Nanobody substitutions against a C2 domain of human RIMS2

A strand leucine, met by a phenylalanine, a tyrosine and a methionine of the binder, marks this site on a C2 domain of human regulating synaptic membrane exocytosis protein 2 (RIMS2). The binder is a 116-residue nanobody, numbered sequentially rather than by an antibody scheme. Every structure and outcome here is computed, and none is measured.

Target sequence: LSGQLSIKLWFDKVGHQLIVTILGAKDLPSREDGRPRNPYVKIYFLPDRSDKNKRRTKTVKKTLEPKWNQTFIYSPVHRREFRERMLEITLWDQARVREEESEFLGEILIELETALLDDEPHWY

Starting nanobody: QLQLVESGGGLVQAGGSLRLSCTASGSVTGMGWFRQGPGKEREFVAYIRVSDGITYYADSVKGRFTISRDNAKNTLYLQMNSLKSEDTAVYYCAATAGKTIGRMVWGKGTRVTVSS

The predicted pose of the binder on its target:
């Protein structure tokens, strides 16, 4: 298991919005050959994995401590859905060569029912 | 260190059924299944919270797959019915443990092939 992600989550009950901020990562391991990584994050709002619910940060090149500071909004979201919904957040290392696939670095699954929806940074 | 061992994969005809198992070596707070098909990214399949048994399913498997857990054996199951060729994948057991909410520990996977 490699590294940690800093994430803020907030639920706007009046606006029916789930607000997800991907702040950054730390302590990422370098590649096996010692080179730094090109990290990015993908988000799905489960159980729907269609493109409409997919979000992606930009890629930060040549770093083991990326800072994205990107906010994503899911709307509409109602409090009654929380028992059925989760955020699937995956960390990737983007390949430099077009023929190569990005390397999966890790995955976080956050159940909305128990999530820390306090709009404060938390490490995962 | 928490370890997860999957079993139960194999070759099955479309429309058939298969049951996967995954045993955890230590304490877990939730367990689930993910899969990676040929040329595809790893995707969520199903997850169960240990404390109260609440389950989550991907839309693509709802009504066909059932996740369950035997708490005494620390063993997770995935009953897969009405299998389709698109269910062909390596299925990975995953677990959350400790107070690090959301971080997943992974098994090595078990291969499922659905033939037409």
């Amino acid at each position: 298991l490699s590294g940690q992600l800093s994430i803020k989550l907030w639920f706007d009950k009046v606006g029916h919005q789930l607000i997800v901020t991907i702040l950054g990562a730390k302590d990422l391991p370098s590649r096996e050959d010692g080179r730094p990584r090109n990290p990015y994050v993908k988000i799905y709002f489960l159980p729907d994995r269609s493109d409409k619910n997919k979000r992606r940060t930009k890629t930060v090149k040549k770093t083991l401590e990326p800072k994205w500071n990107q906010t994503f909004i899911y709307s509409p979201v109602h409090r009654r859905e929380f028992r059925e919904r989760m955020l699937e957040i995956t960390l990737w290392d983007q390949a430099r060569v077009r023929e190569e696939e990005s390397e999966f670095l890790g995955e976080i699954l956050i159940e909305l029912e128990t999530a820390l929806l306090d709009d404060e940074p938390h490490w995962y | 260190q928490l370890q997860l061992v999957e079993s139960g994969g194999g070759l099955v005809q479309a429309g058939g059924s298969l049951r996967l198992s995954c045993t955890a070596s230590g304490s877990v707070t939730g367990m689930g299944w993910f899969r990676q098909g040929p040329g595809k990214e790893r995707e969520f399949v199903a997850y169960i919270r240990v404390s109260d048994g609440i389950t989550y399913y991907a839309d693509s498997v709802k009504g066909r797959f059932t996740i369950s857990r035997d708490n005494a054996k620390n063993t997770l199951y995935l009953q897969m019915n009405s299998l389709k060729s698109e269910d062909t994948a390596v299925y990975y057991c995953a677990a959350t443990a400790g107070k690090t909410i959301g971080r997943m520990v992974w098994g090595k996977g078990t291969r499922v092939t659905v033939s037409s």

The leucine is target L109, and its binder partners are F44, Y47 and M104. Binder Y47 and Y56 also lie against target M86 and E111, while binder R49 and E41 form salt bridges with target E111 and K42, respectively. Each round makes substitutions in the parent sequence, the best nanobody so far, and is compared with it.

Round 1. R103I, in CDR3, is predicted to diminish binding. The arginine hydrogen-bonds to the backbone of target G3, which an isoleucine side chain cannot do. The variant has no reliable modelled placement, so that loss is only a possible cause.

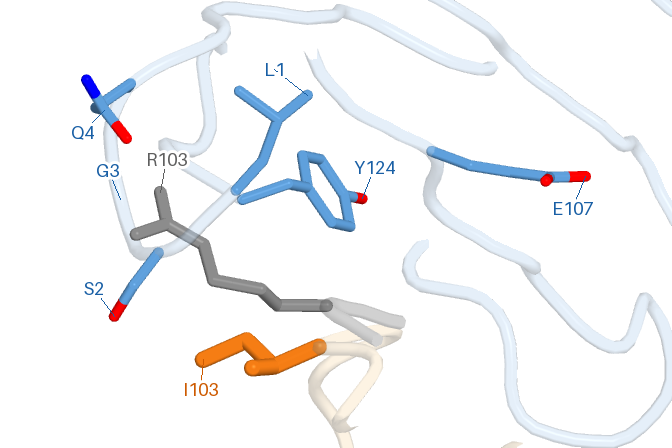
R103I near target G3 and E107, with the old side chain gray, the new one orange and target residues blue. Dashes in these pictures mark polar contacts in a single prediction; some don't hold up in repeat predictions, and the text doesn't count them.

Round 2. T100P, G102A and R103F together leave predicted binding about the same. In CDR3, P100 reaches target L116, A102 keeps the backbone hydrogen bond to target L109 while adding packing there, and F103 trades the bond to target G3 for contact with S2. Losses elsewhere, including binder Y56's hydrogen bond to target E111, may offset these gains. The parent sequence stays.

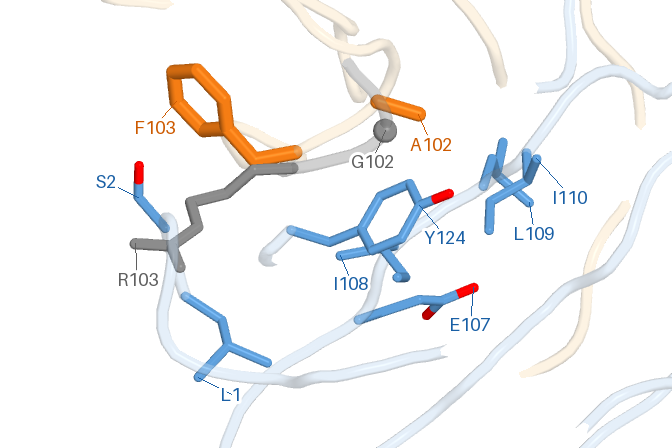
R103F and G102A beside target S2, I108 and L109.

Round 3. With T100M, predicted binding is weaker. This CDR3 threonine has no steady target partner, and the methionine cannot be placed with confidence, so contacts do not explain the result.

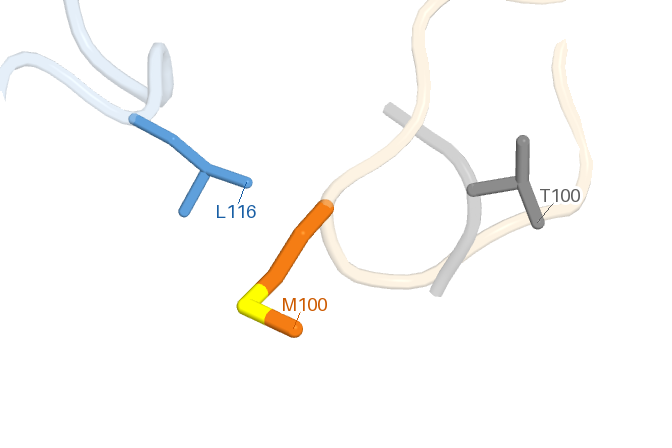
T100M near target L116, with the old binder laid onto the new pose.

Round 4. The variant carrying R103Y and M104Y is inferior by the score. In the parent sequence, R103 bonds to the target G3 backbone and M104 rests on target L109. Adjacent aromatic rings may be hard to accommodate, but the new arrangement is uncertain and neither substitution can be singled out.

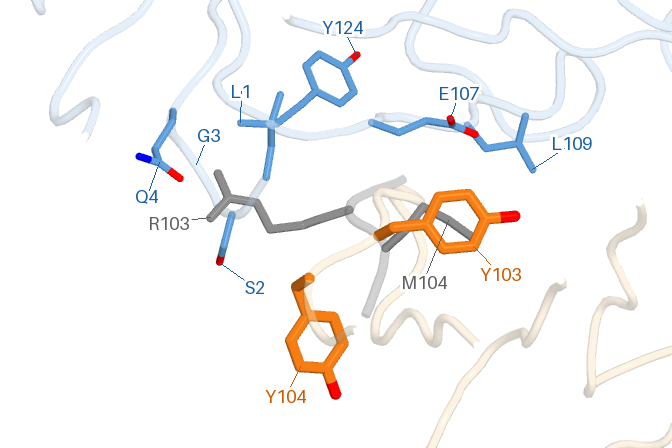
R103Y and M104Y with target G3, E107 and L109.

Round 5. K99R with I101Q is predicted to boost binding, and both CDR3 substitutions enter the parent sequence. Position 99 has no steady contact before or after. I101 only grazes target Y124, while Q101 brushes T114, A115 and L116 as well. A polar side chain may suit this lightly engaged position, though the contacts explain little and the credit belongs to the pair.

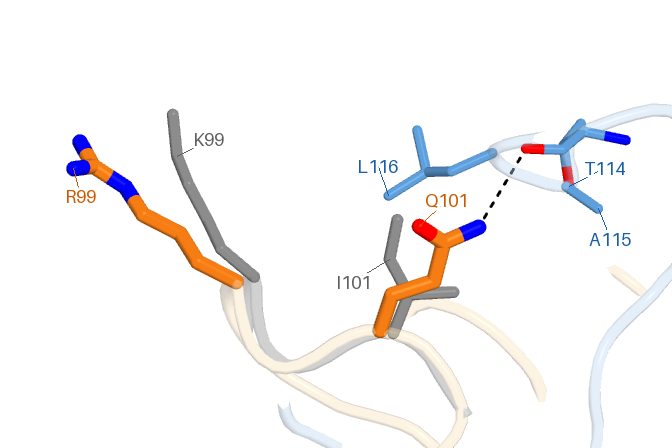
I101Q and K99R with target T114, A115 and L116.

Round 6. The R103M variant is predicted to bind more tightly and becomes the parent sequence. Arginine's hydrogen bonds to the backbone of target G3 and Y124 give way to methionine packing against L5, G106, E107 and I108. Binder F34 also gains target L109. A flexible, unbranched, nonpolar chain plausibly fits among these strand residues in a way that the isoleucine and aromatic rings tried on the earlier parent do not.

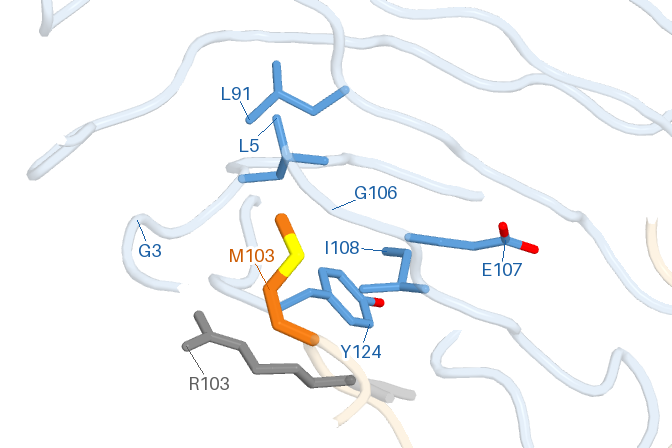
R103M among target L5, L91, G106, E107 and I108.

Round 7. M104N makes predicted binding weaker. Methionine covers target L109 and shares a backbone hydrogen bond with E107, whereas asparagine merely skims target L1 and S2. Neighbouring binder M103 gains backbone bonds but leaves target L5, G106 and I108, suggesting that the loop shifts without its nonpolar support.

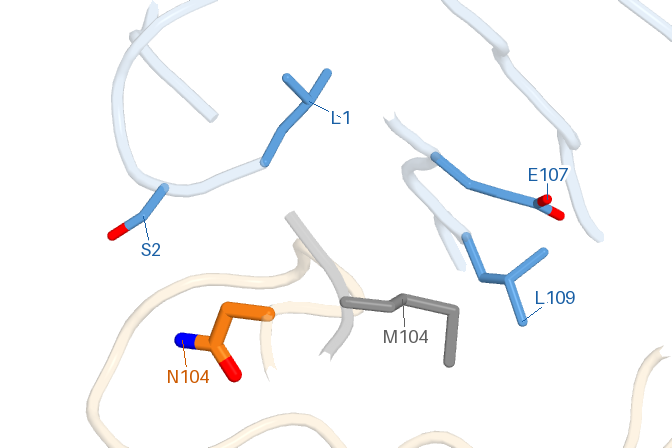
M104N with target L1, S2, E107 and L109.

Round 8. Combining A97E and G98Y is predicted to diminish binding greatly. Neither original CDR3 residue holds a steady target contact, and the variant finds no dependable pose. The loop may need glycine's backbone freedom, but that is conjecture.

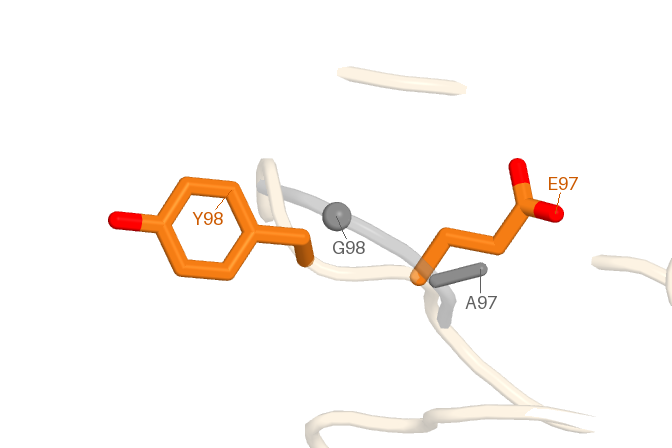
A97E and G98Y, with the old binder laid onto the new pose and no target residue close enough to draw.

Round 9. Y56R plus G102W is far inferior by the score. Just after CDR2, R56 still touches target E84 and M86, replaces tyrosine's packing and hydrogen bond at E111 with a salt bridge, and bonds to the R83 backbone. Where G102 made only faint contact, W102 spreads over target residues including L5, G106 and I108. Binder M103 loses L5 and G106, so tryptophan may displace it, although neither substitution is tested alone.

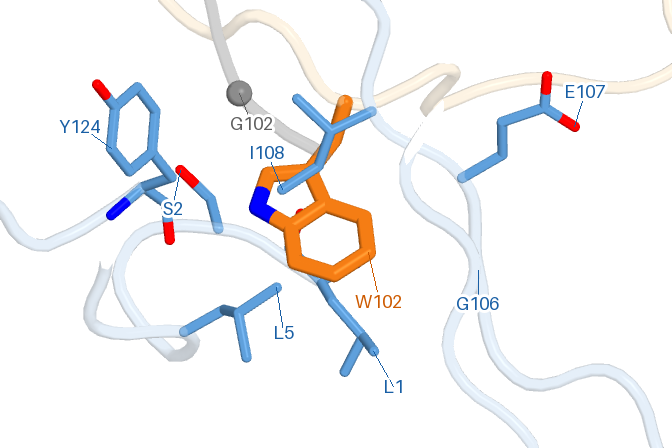
G102W with target L5, G106, I108 and Y124.

Round 10. With Y47W, at the edge of CDR2, the nanobody is predicted to bind more weakly. Tryptophan retains tyrosine's contacts with target M86 and L109 but loses E111. Binder M103 also leaves target L5 and I108, and binder M104 leaves L109, as though the larger ring alters how the nanobody sits.

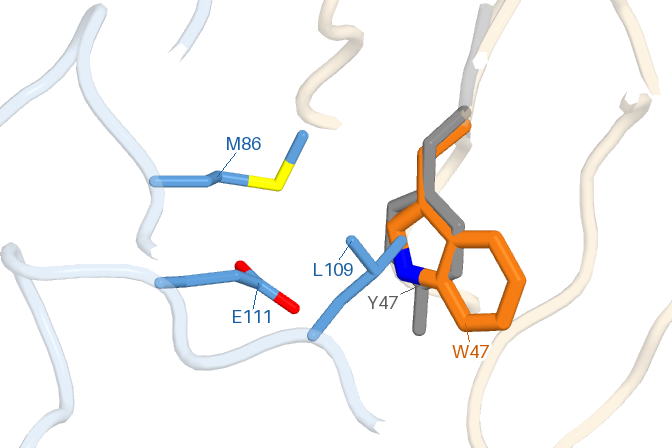
Y47W beside target M86, L109 and E111.

Round 11. After Q101R, predicted binding is far weaker. In the current parent sequence, glutamine leans on target Y124. A longer, charged side chain may be poorly tolerated there, but the variant's placement is too uncertain to tell.

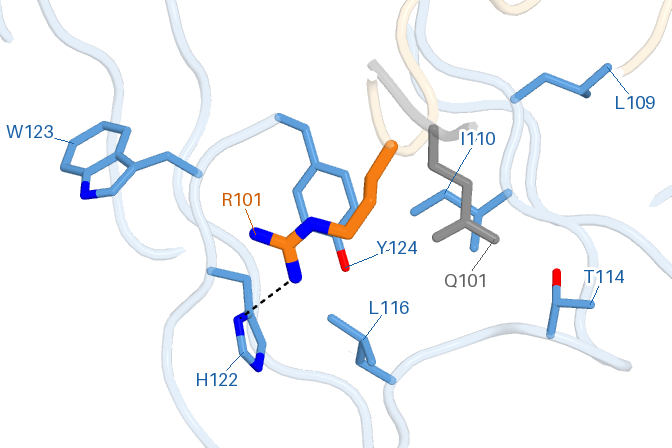
Q101R near target T114, L116 and Y124.

Round 12. R49Y and Q101N are jointly predicted to diminish binding sharply. Tyrosine lacks the charge for the CDR2 arginine's salt bridge to target E111, and asparagine has less reach than the glutamine touching target Y124. Either could matter, and no trustworthy pose separates them.

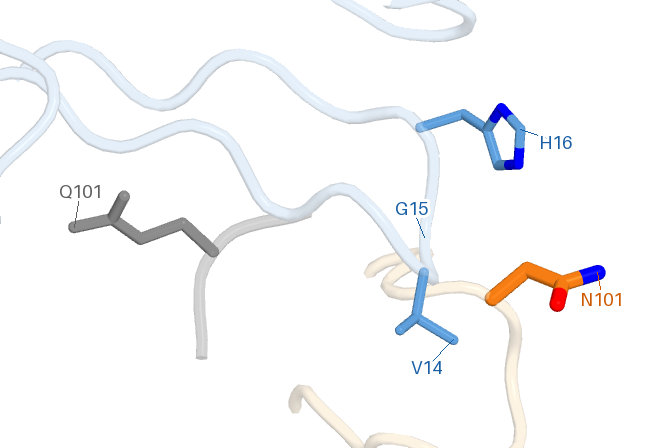
Q101N near target V14, G15 and H16, with the old binder laid onto the new pose.

Round 13. The combination of G98Y, T100P and M104N is predicted to bind far more weakly. Of these CDR3 positions, only 104 steadily engages the target in the parent sequence, at E107 and L109, and the new contacts are unresolved. M104N is unfavorable alone and probably contributes, while G98Y again accompanies a large drop.

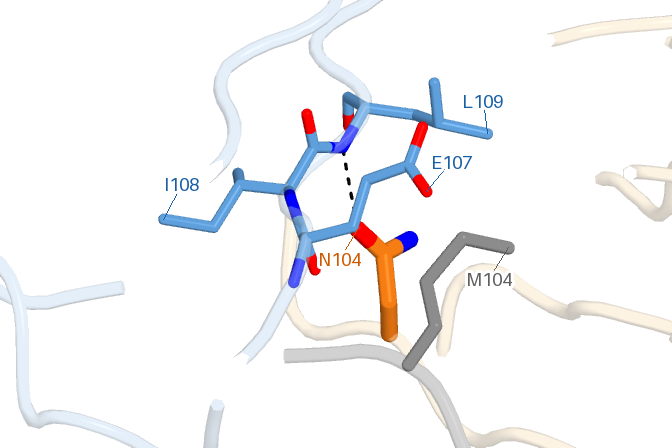
M104N alongside target E107, I108 and L109.

Round 14. T29K, I54T and A97E give a design slightly superior by the score, and all are carried forward. They sit in CDR1, CDR2 and CDR3, respectively, without steady target contacts before or after, so the small gain is unexplained. Tolerance of A97E here points toward G98Y as the likelier problem in round 8.

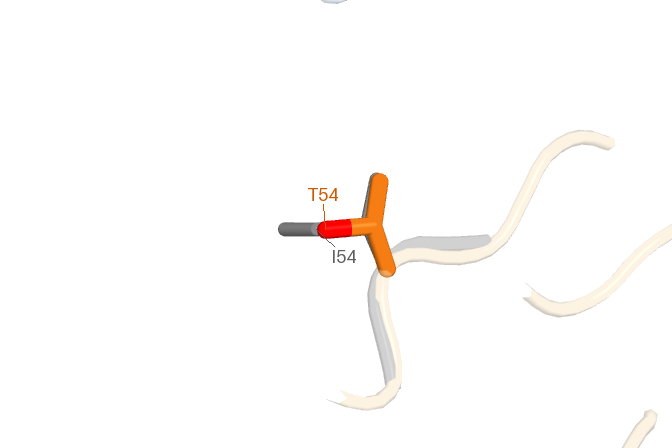
I54T, with no target residue close enough to draw.

Round 15. With D52S, T100P and M104N, predicted binding is essentially unchanged, and the parent sequence stays. Position 52, in CDR2, has no steady contact either way. N104 gives up target E107 and L109 for S2, and binder M103 loses some packing. Possibly compensating, P100 newly meets target W123 and Y124, and binder E43 gains a salt bridge to target R49.

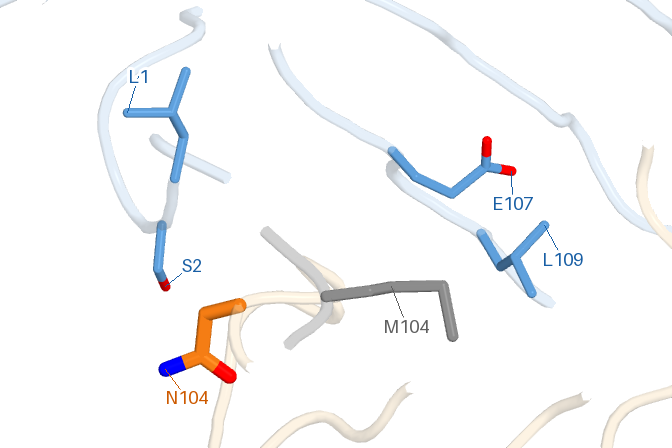
M104N near target L1, S2, E107 and L109.

Round 16. K29H, E97F and Q101W make predicted binding much weaker. H29 gains a hydrogen bond to target E111, position 97 remains without a steady partner, and W101 extends beyond target Y124 to the stretch from I108 to E111. Meanwhile binder F44 loses target L109, binder Y56 its bond to E111, and binder M103 its contact with target L5. The added contacts seem to come at the expense of established ones.

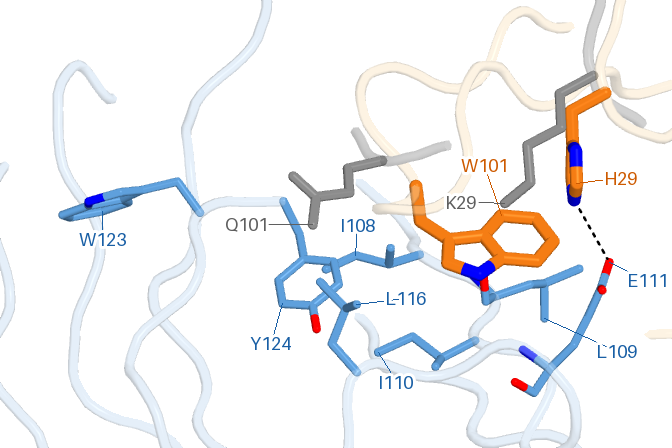
Q101W and K29H with target I108, L109, E111 and Y124.

The best design is that of round 14, carrying T29K, I54T, A97E, K99R, I101Q and R103M. Its predicted binding is far stronger than that of the starting nanobody, and its interface is modelled with moderate confidence.

Final nanobody: QLQLVESGGGLVQAGGSLRLSCTASGSVKGMGWFRQGPGKEREFVAYIRVSDGTTYYADSVKGRFTISRDNAKNTLYLQMNSLKSEDTAVYYCAATEGRTQGMMVWGKGTRVTVSS

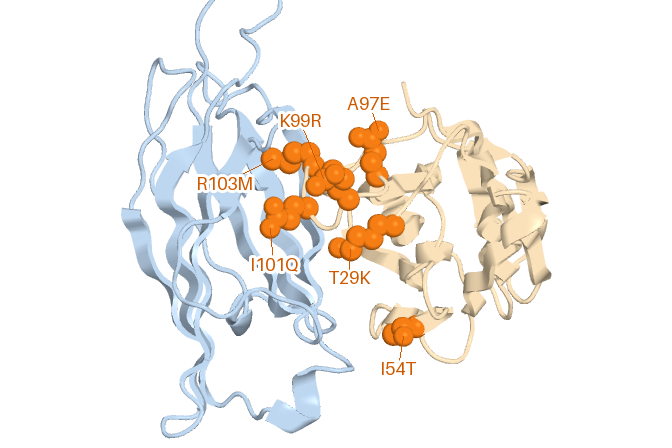
The whole final complex, with the target pale blue, the binder pale orange and side chains that differ from the start as orange spheres.

The predictions favor a binder that covers target M86 and L109 with aromatic F44 and Y47, and meets target E111 with the hydrogen-bonding Y56 and positively charged R49. Binder F34 and W106 against target E107, and binder E41 paired with target K42, extend the interface, though they are never varied. In CDR3, the preference is for flexible nonpolar side chains at 103 and 104, with M103 among target L5, L91 and I108, and M104 over target L109 with its backbone bonded to E107. Neutral, polar Q101 suits the spot beside target Y124.

The predictions disfavor tryptophan at binder position 47, methionine at 100, arginine at 101, isoleucine at 103 and, on its own, asparagine at 104. Large aromatics at 98, 101 and 102 also look risky, though they appear only in combinations. Extra contact seems to help little when it dislodges the packing already in place.